The site on this target, an antibiotic biosynthesis protein from Actinomycetes, is a largely helical surface where tryptophans, tyrosines and leucines lie among a few charged side chains. A binder has to cover the greasy parts while leaving the polar groups a partner or access to water. Here the candidate is a 65-residue minibinder with three helices.

Target sequence: MPARMAYDEWERAGQQLAGVLDSSSWWLGDWLVYGKDHYTDRYRRGIRAAGLSYQTLRNYAWVARRFGLARRRPALSFQHHAELASMPAGEQDLWLDRAEAGRWSTKQLRAALRAARPDERRPRTLTEPSGRLEVPGHRLRRWHAAAEQLGVDFEQWVTATLDSAAASALDARDPVRPVAVSA

Starting binder: QSLEEEPQKVLKSINEDIFEEFGKKFIKIFKLLKKYYEEGKPSPETTKLFKKLFKKLFKKFLKKN

Every structure and binding effect described here is computed, and none has been measured. Each step makes one change to the best design so far and is judged against that design.

## Step 1: F19→I

F19→I on the binder sends predicted binding sharply down. In the starting design, this helix 2 phenylalanine lies against the target's W31, Y34, G35, Y39 and Y43. The variant cannot be placed reliably, so its contacts are unknown. Isoleucine is hydrophobic but shorter and branched, and probably cannot replace a flat ring among so many aromatics. F19 stays.

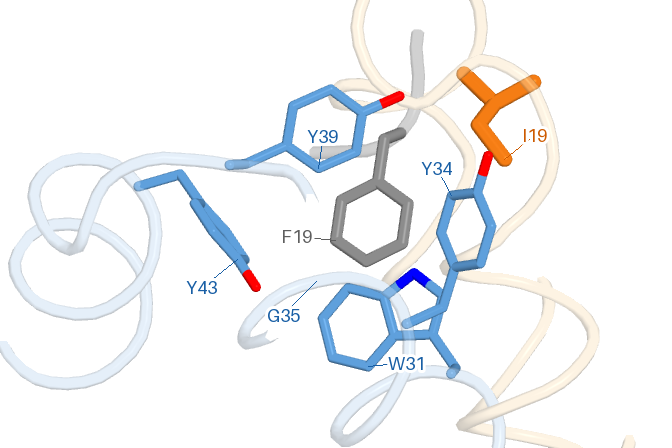
F19→I, laid onto the earlier design's pose, with the old side chain in gray, the new one in orange, and the target's W31, Y34, G35, Y39 and Y43 in blue. Only one of the repeated predictions is pictured each time, with dashes for its possible hydrogen bonds; only those that persist from model to model count as bonds in the text.

## Step 2: P42→N

The P42→N change is predicted to help binding. In the loop between binder helices 2 and 3, proline touches the target's W10, A13, G14 and L17. Asparagine gives up L17, keeps the others and forms a hydrogen bond to the backbone of W10. Its amide offers polar chemistry that proline lacks, and the loop may also settle differently once freed from proline's ring. N42 is carried forward.

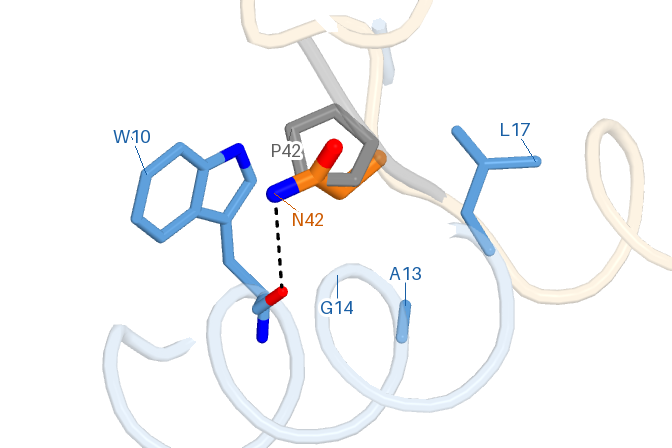
P42→N beside the target's W10, A13, G14 and L17.

## Step 3: F26→N

The expected effect of F26→N is that binding gets much weaker. From the middle of binder helix 2, F26 rests against the target's S24, W27 and L28. With asparagine, no dependable arrangement of the complex emerges. A small amide presumably leaves this mostly nonpolar patch uncovered and is costly to take out of water. F26 is retained.

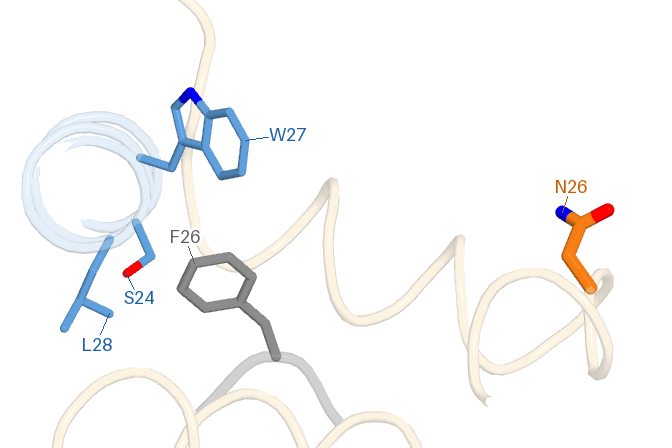
F26→N, laid onto the earlier design's pose, with the target's S24, W27 and L28.

## Step 4: F19→H

F19→H on the binder lowers predicted binding by a wide margin. In the best design so far, F19 contacts the target's W31, G35, Y39 and R42, while the histidine variant has no trustworthy placement. Histidine keeps a flat ring, but a smaller and more polar one, which suggests that aromatic character alone is insufficient here. The change is dropped.

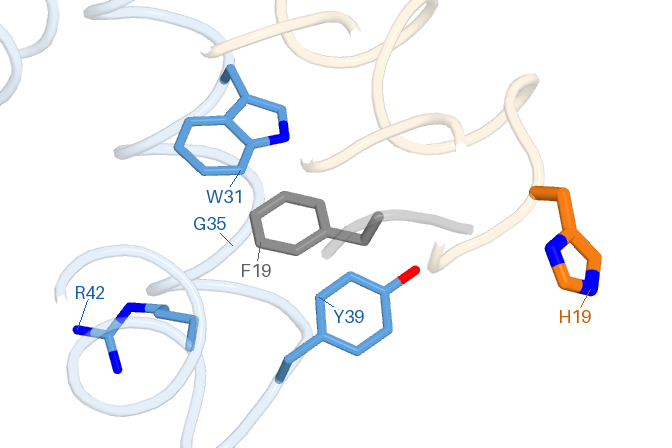
F19→H, laid onto the earlier design's pose, with the target's W31, G35, Y39 and R42.

## Step 5: F19→W

The F19→W change helps binding in the prediction. Tryptophan keeps contact with the target's W31, G35 and Y39, and reaches Y43 in place of R42. Its side chain forms a hydrogen bond to the backbone of W31, and its own backbone also bonds to that residue.

Indole combines a broad hydrophobic face with an NH donor, and either could contribute. A preference for a large, mostly nonpolar ring would also explain the isoleucine and histidine results. W19 joins N42 in the best design so far.

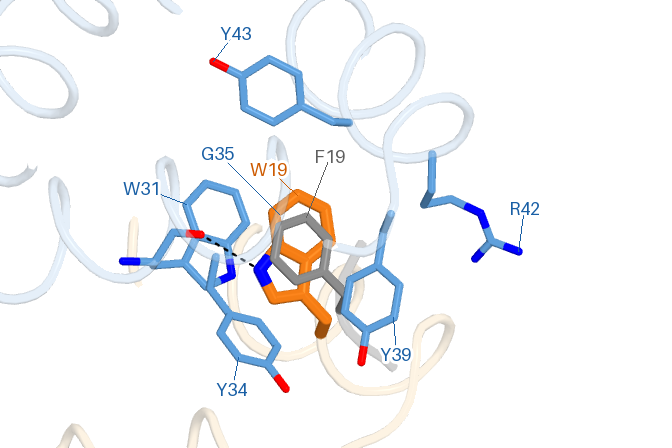
F19→W among the target's W31, Y34, G35, Y39, R42 and Y43.

## Step 6: W19→D

The predicted effect of W19→D is far weaker binding. The change removes the indole that lies against the target's W31, G35, Y39 and Y43, and the variant's position on the target becomes uncertain. Aspartate is short, charged and strongly hydrated, which plausibly makes it a poor occupant of an aromatic pocket, even with the target's R42 nearby. W19 stays.

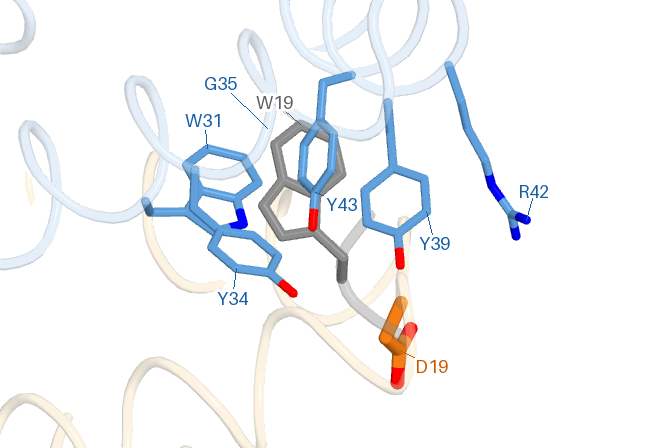
W19→D, laid onto the earlier design's pose, with the target's W31, Y34, G35, Y39, R42 and Y43.

## Step 7: P44→I

P44→I on the binder leaves predicted binding about level. At the start of helix 3, proline only grazes the target's E9 and A13, and isoleucine only grazes A13, so the position appears peripheral. The binder's N42 also loses its hydrogen bond to the target's W10 backbone, a hint that this bond may not fully explain the gain in step 2. P44 is kept.

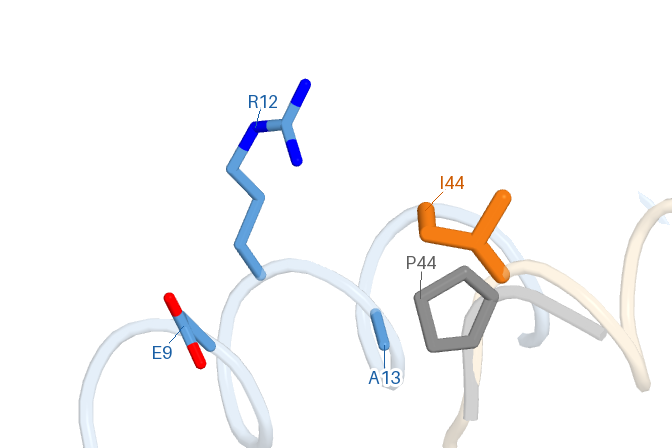
P44→I near the target's E9, R12 and A13.

## Step 8: T46→Y

The T46→Y change is predicted to be roughly neutral for binding. Threonine, in binder helix 3, sits against the target's L17, whereas the much larger tyrosine merely brushes it. The ring finds no new partner, which probably explains why the extra bulk brings no benefit. T46 remains.

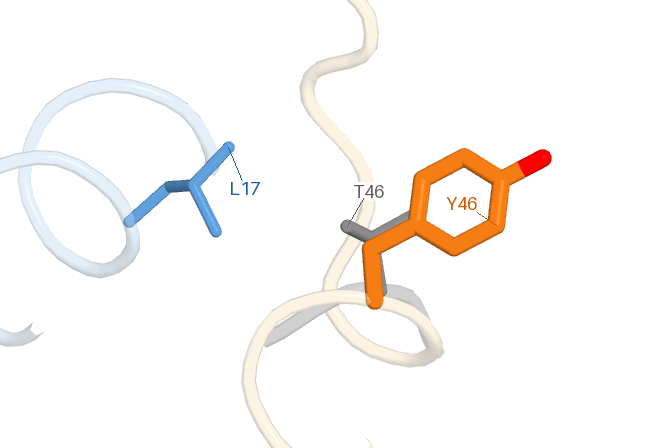
T46→Y next to the target's L17.

## Step 9: L11→Y

The computed effect of L11→Y is that binding gets neither stronger nor weaker. At this position in binder helix 1, both side chains contact the target's D30, W31 and Y34. Tyrosine gains a hydrogen bond to the backbone of the target's W27, while the bond from the binder's backbone to the target's Y34 disappears. The exchange may simply balance out, and L11 stays.

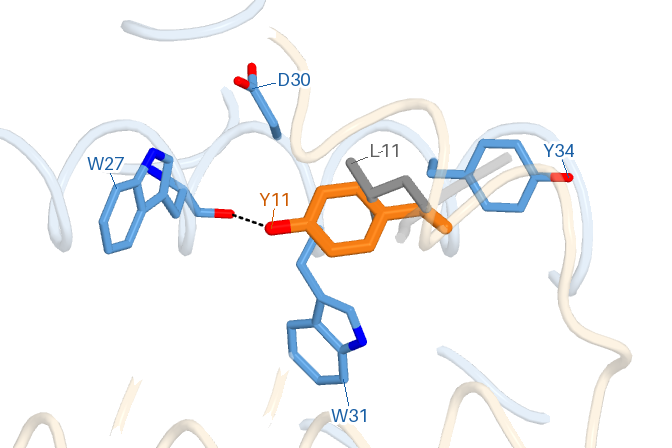
L11→Y with the target's W27, D30, W31 and Y34.

## Step 10: P7→F

P7→F on the binder raises predicted binding. Proline in helix 1 touches only the target's W27, but phenylalanine extends across W27, D30 and W31. The binder's E4 also gains a hydrogen bond to W27, though it comes close to the like charge of D30.

Covering both target tryptophans with a nonpolar ring is a plausible source of the gain. Removing proline may also let the helix adopt a more regular shape. F7 is carried forward with W19 and N42.

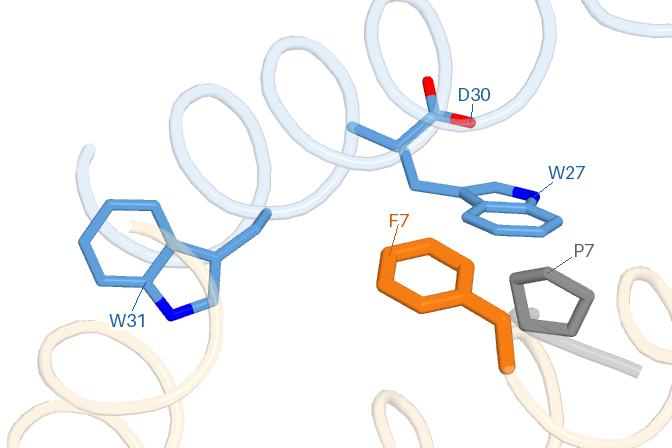
P7→F against the target's W27, D30 and W31.

## Step 11: K34→Y

The K34→Y change is close to neutral for predicted binding. Lysine, late in binder helix 2, leans on the target's L21. Tyrosine keeps that contact and adds a hydrogen bond to the target's Q156, while the binder's W19 picks up contact with the target's R42. These additions bring no clear benefit, and the contacts do not show why. K34 is retained.

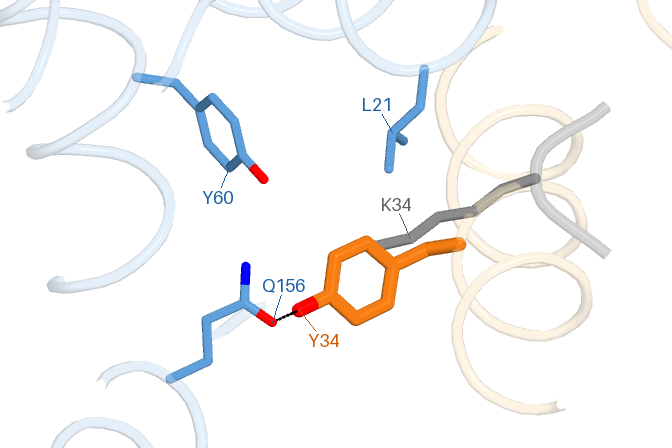
K34→Y with the target's L21, Y60 and Q156.

## Step 12: E16→L

The expected effect of E16→L is little change in binding. Near the start of binder helix 2, glutamate lies along the target's Y39 and R42, without the salt bridge it makes in the starting design. Leucine touches the same residues and gains a hydrogen bond from its backbone to Y39, while the binder's K34 loses the target's L21. The negative charge seems dispensable, but E16 stays because leucine offers no clear gain.

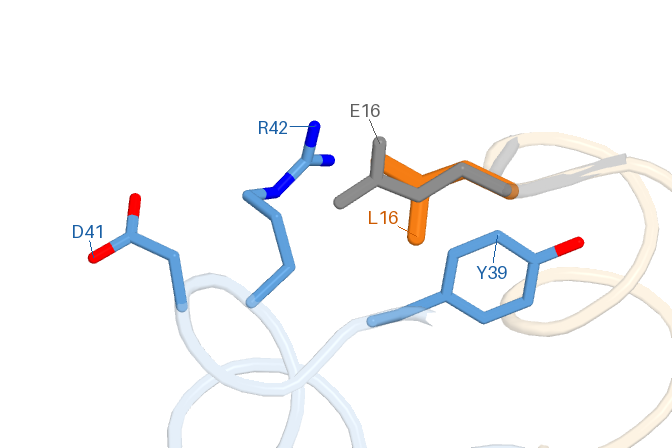
E16→L beside the target's Y39, D41 and R42.

## Step 13: E4→R

E4→R on the binder keeps predicted binding flat. Glutamate, early in helix 1, forms a hydrogen bond with the target's W27 but sits near the negative D30. Arginine removes both the bond and the repulsion and scarcely reaches W27, while the binder's Q8 gains contact with the target's L69. The effects may cancel, or all may be minor. E4 is kept.

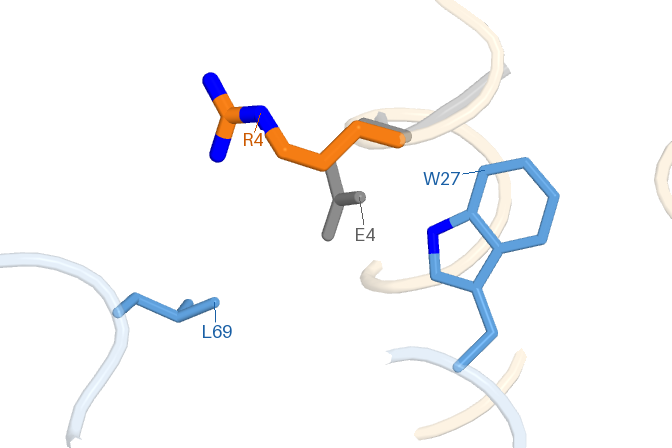
E4→R near the target's W27 and L69.

## Step 14: I14→L

The I14→L change is expected to be about neutral for binding. In the loop after binder helix 1, isoleucine touches the target's Y34 and forms a hydrogen bond to Y39 through its own backbone. Leucine loses the Y34 contact but keeps the bond, which needs no particular side chain. The lost contact appears to matter little, and I14 remains.

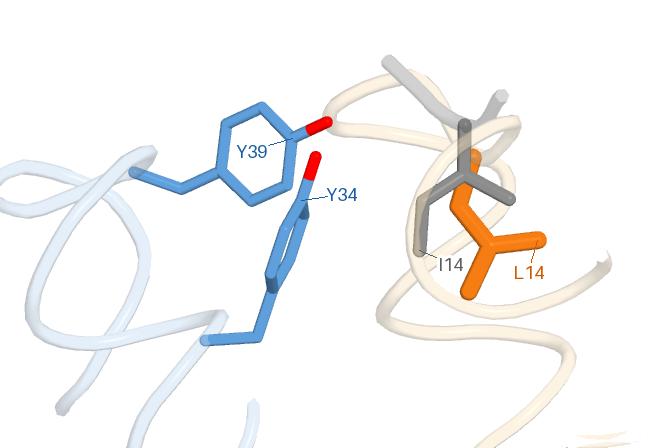
I14→L with the target's Y34 and Y39.

## Step 15: E16→Q

The modelled effect of E16→Q is that binding holds steady. Glutamine preserves the shape of the binder's glutamate, removes its charge and still lies against the target's Y39 and R42. Together with the leucine result, this suggests that the position needs no acid, despite the neighboring arginine. E16 stays.

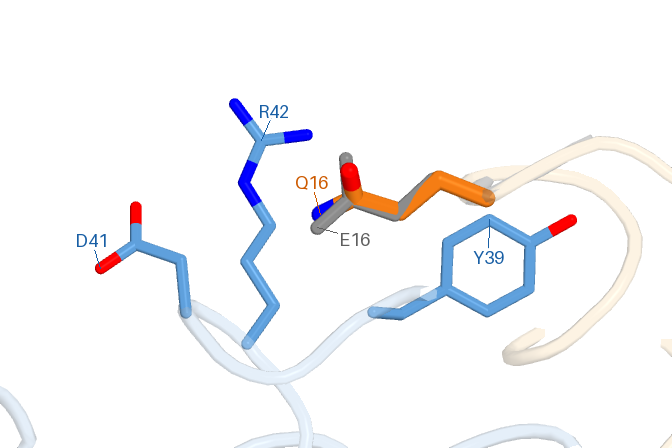
E16→Q beside the target's Y39, D41 and R42.

## Step 16: F7→R

F7→R on the binder brings predicted binding down. Arginine keeps contact with the target's W27 and forms a salt bridge with D30, but loses W31 and approaches the positive R72. The binder's L3 and E4 lose their interactions with W27, and its L11 loses D30. In return, the binder's W19 reaches the target's R42 and its F22 reaches W27.

The salt bridge apparently cannot make up for the lost ring, the nearby like charge and the looser fit of helix 1. F7 is retained.

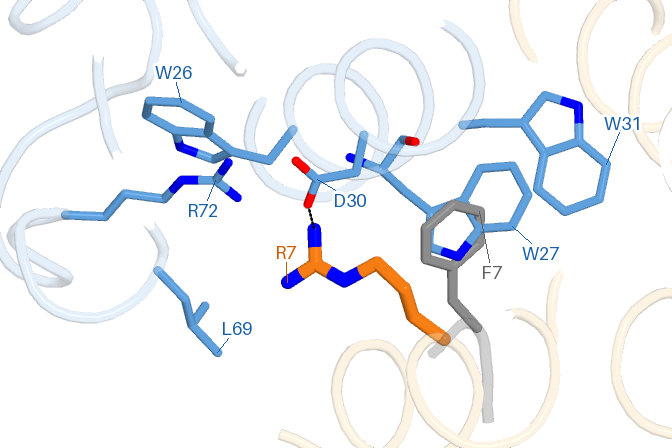
F7→R among the target's W26, W27, D30, W31, L69 and R72.

## Step 17: E4→D

The E4→D change is predicted to make little difference to binding. The shorter acid keeps the hydrogen bond to the target's W27, rests against that residue and no longer crowds D30. The binder's Q8 gains a hydrogen bond to D30 and contact with the target's L69. As with arginine, local rearrangement seems to count for little at this end of the helix. E4 stays.

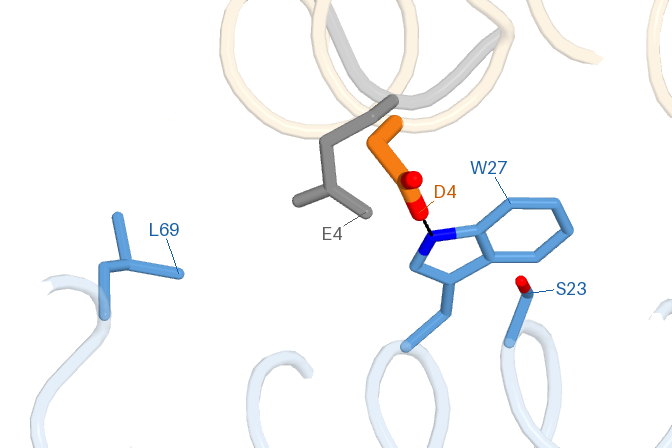
E4→D near the target's S23, W27 and L69.

## Step 18: F26→V

The expected effect of F26→V is that binding gets weaker. Valine still touches the target's L28 but falls short of S24 and W27. Nearby, the binder's F22 loses the target's W31 and its F30 loses S25. New interactions of the binder's Q8 with the target's D30 and L69, and of its W19 with R42, do not compensate.

The predicted loss is smaller than with asparagine, suggesting that hydrophobicity preserves part of the fit while the full ring is needed to span the patch. F26 is kept.

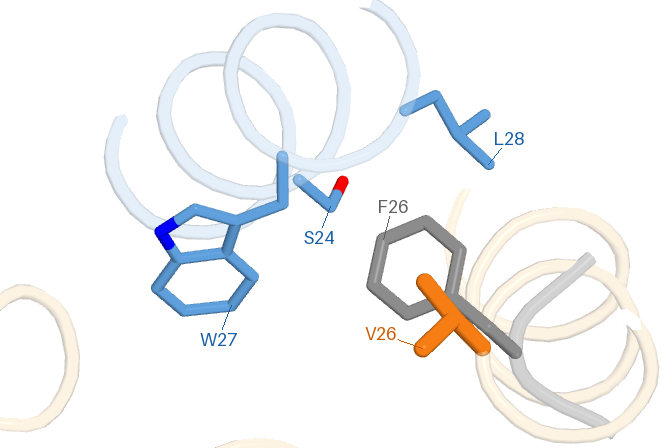
F26→V with the target's S24, W27 and L28.

## The resulting design

The best design overall carries P42→N, F19→W and P7→F. It is predicted to bind far better than the starting design, and its modelled interface is well defined.

Final binder: QSLEEEFQKVLKSINEDIWEEFGKKFIKIFKLLKKYYEEGKNSPETTKLFKKLFKKLFKKFLKKN

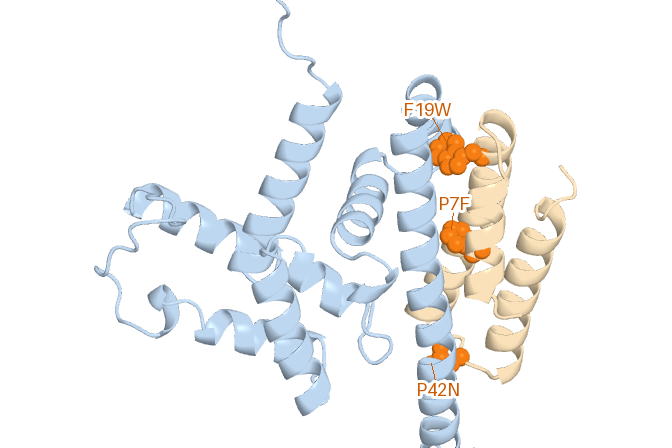
The whole final complex, with the target in pale blue, the binder in pale orange and the side chains that differ from the start as orange spheres.

## What this target asks of a binder

The predictions favor large, mostly nonpolar rings around the target's W27 and W31. Binder position 19 does best with tryptophan, against the target's W31, G35, Y39 and Y43. Phenylalanine is favored at position 26, across the target's S24, W27 and L28, and at position 7, over W27, D30 and W31. In the loop at binder position 42, asparagine is preferred to proline beside the target's W10.

The modelled interface also uses the binder's I27, F30, L33, Y37 and F54 to cover a strip including the target's L17, V20, L21 and L28. The binder's D17 and E20 form salt bridges with the target's R42. None of these positions is varied, so their individual worth is unknown.

The substitutions tried at binder positions 4, 11, 14, 16, 34, 44 and 46 barely move predicted binding, even when they add a hydrogen bond. The predictions argue against smaller or more polar side chains at positions 19 and 26, and against trading the ring at position 7 for a salt bridge.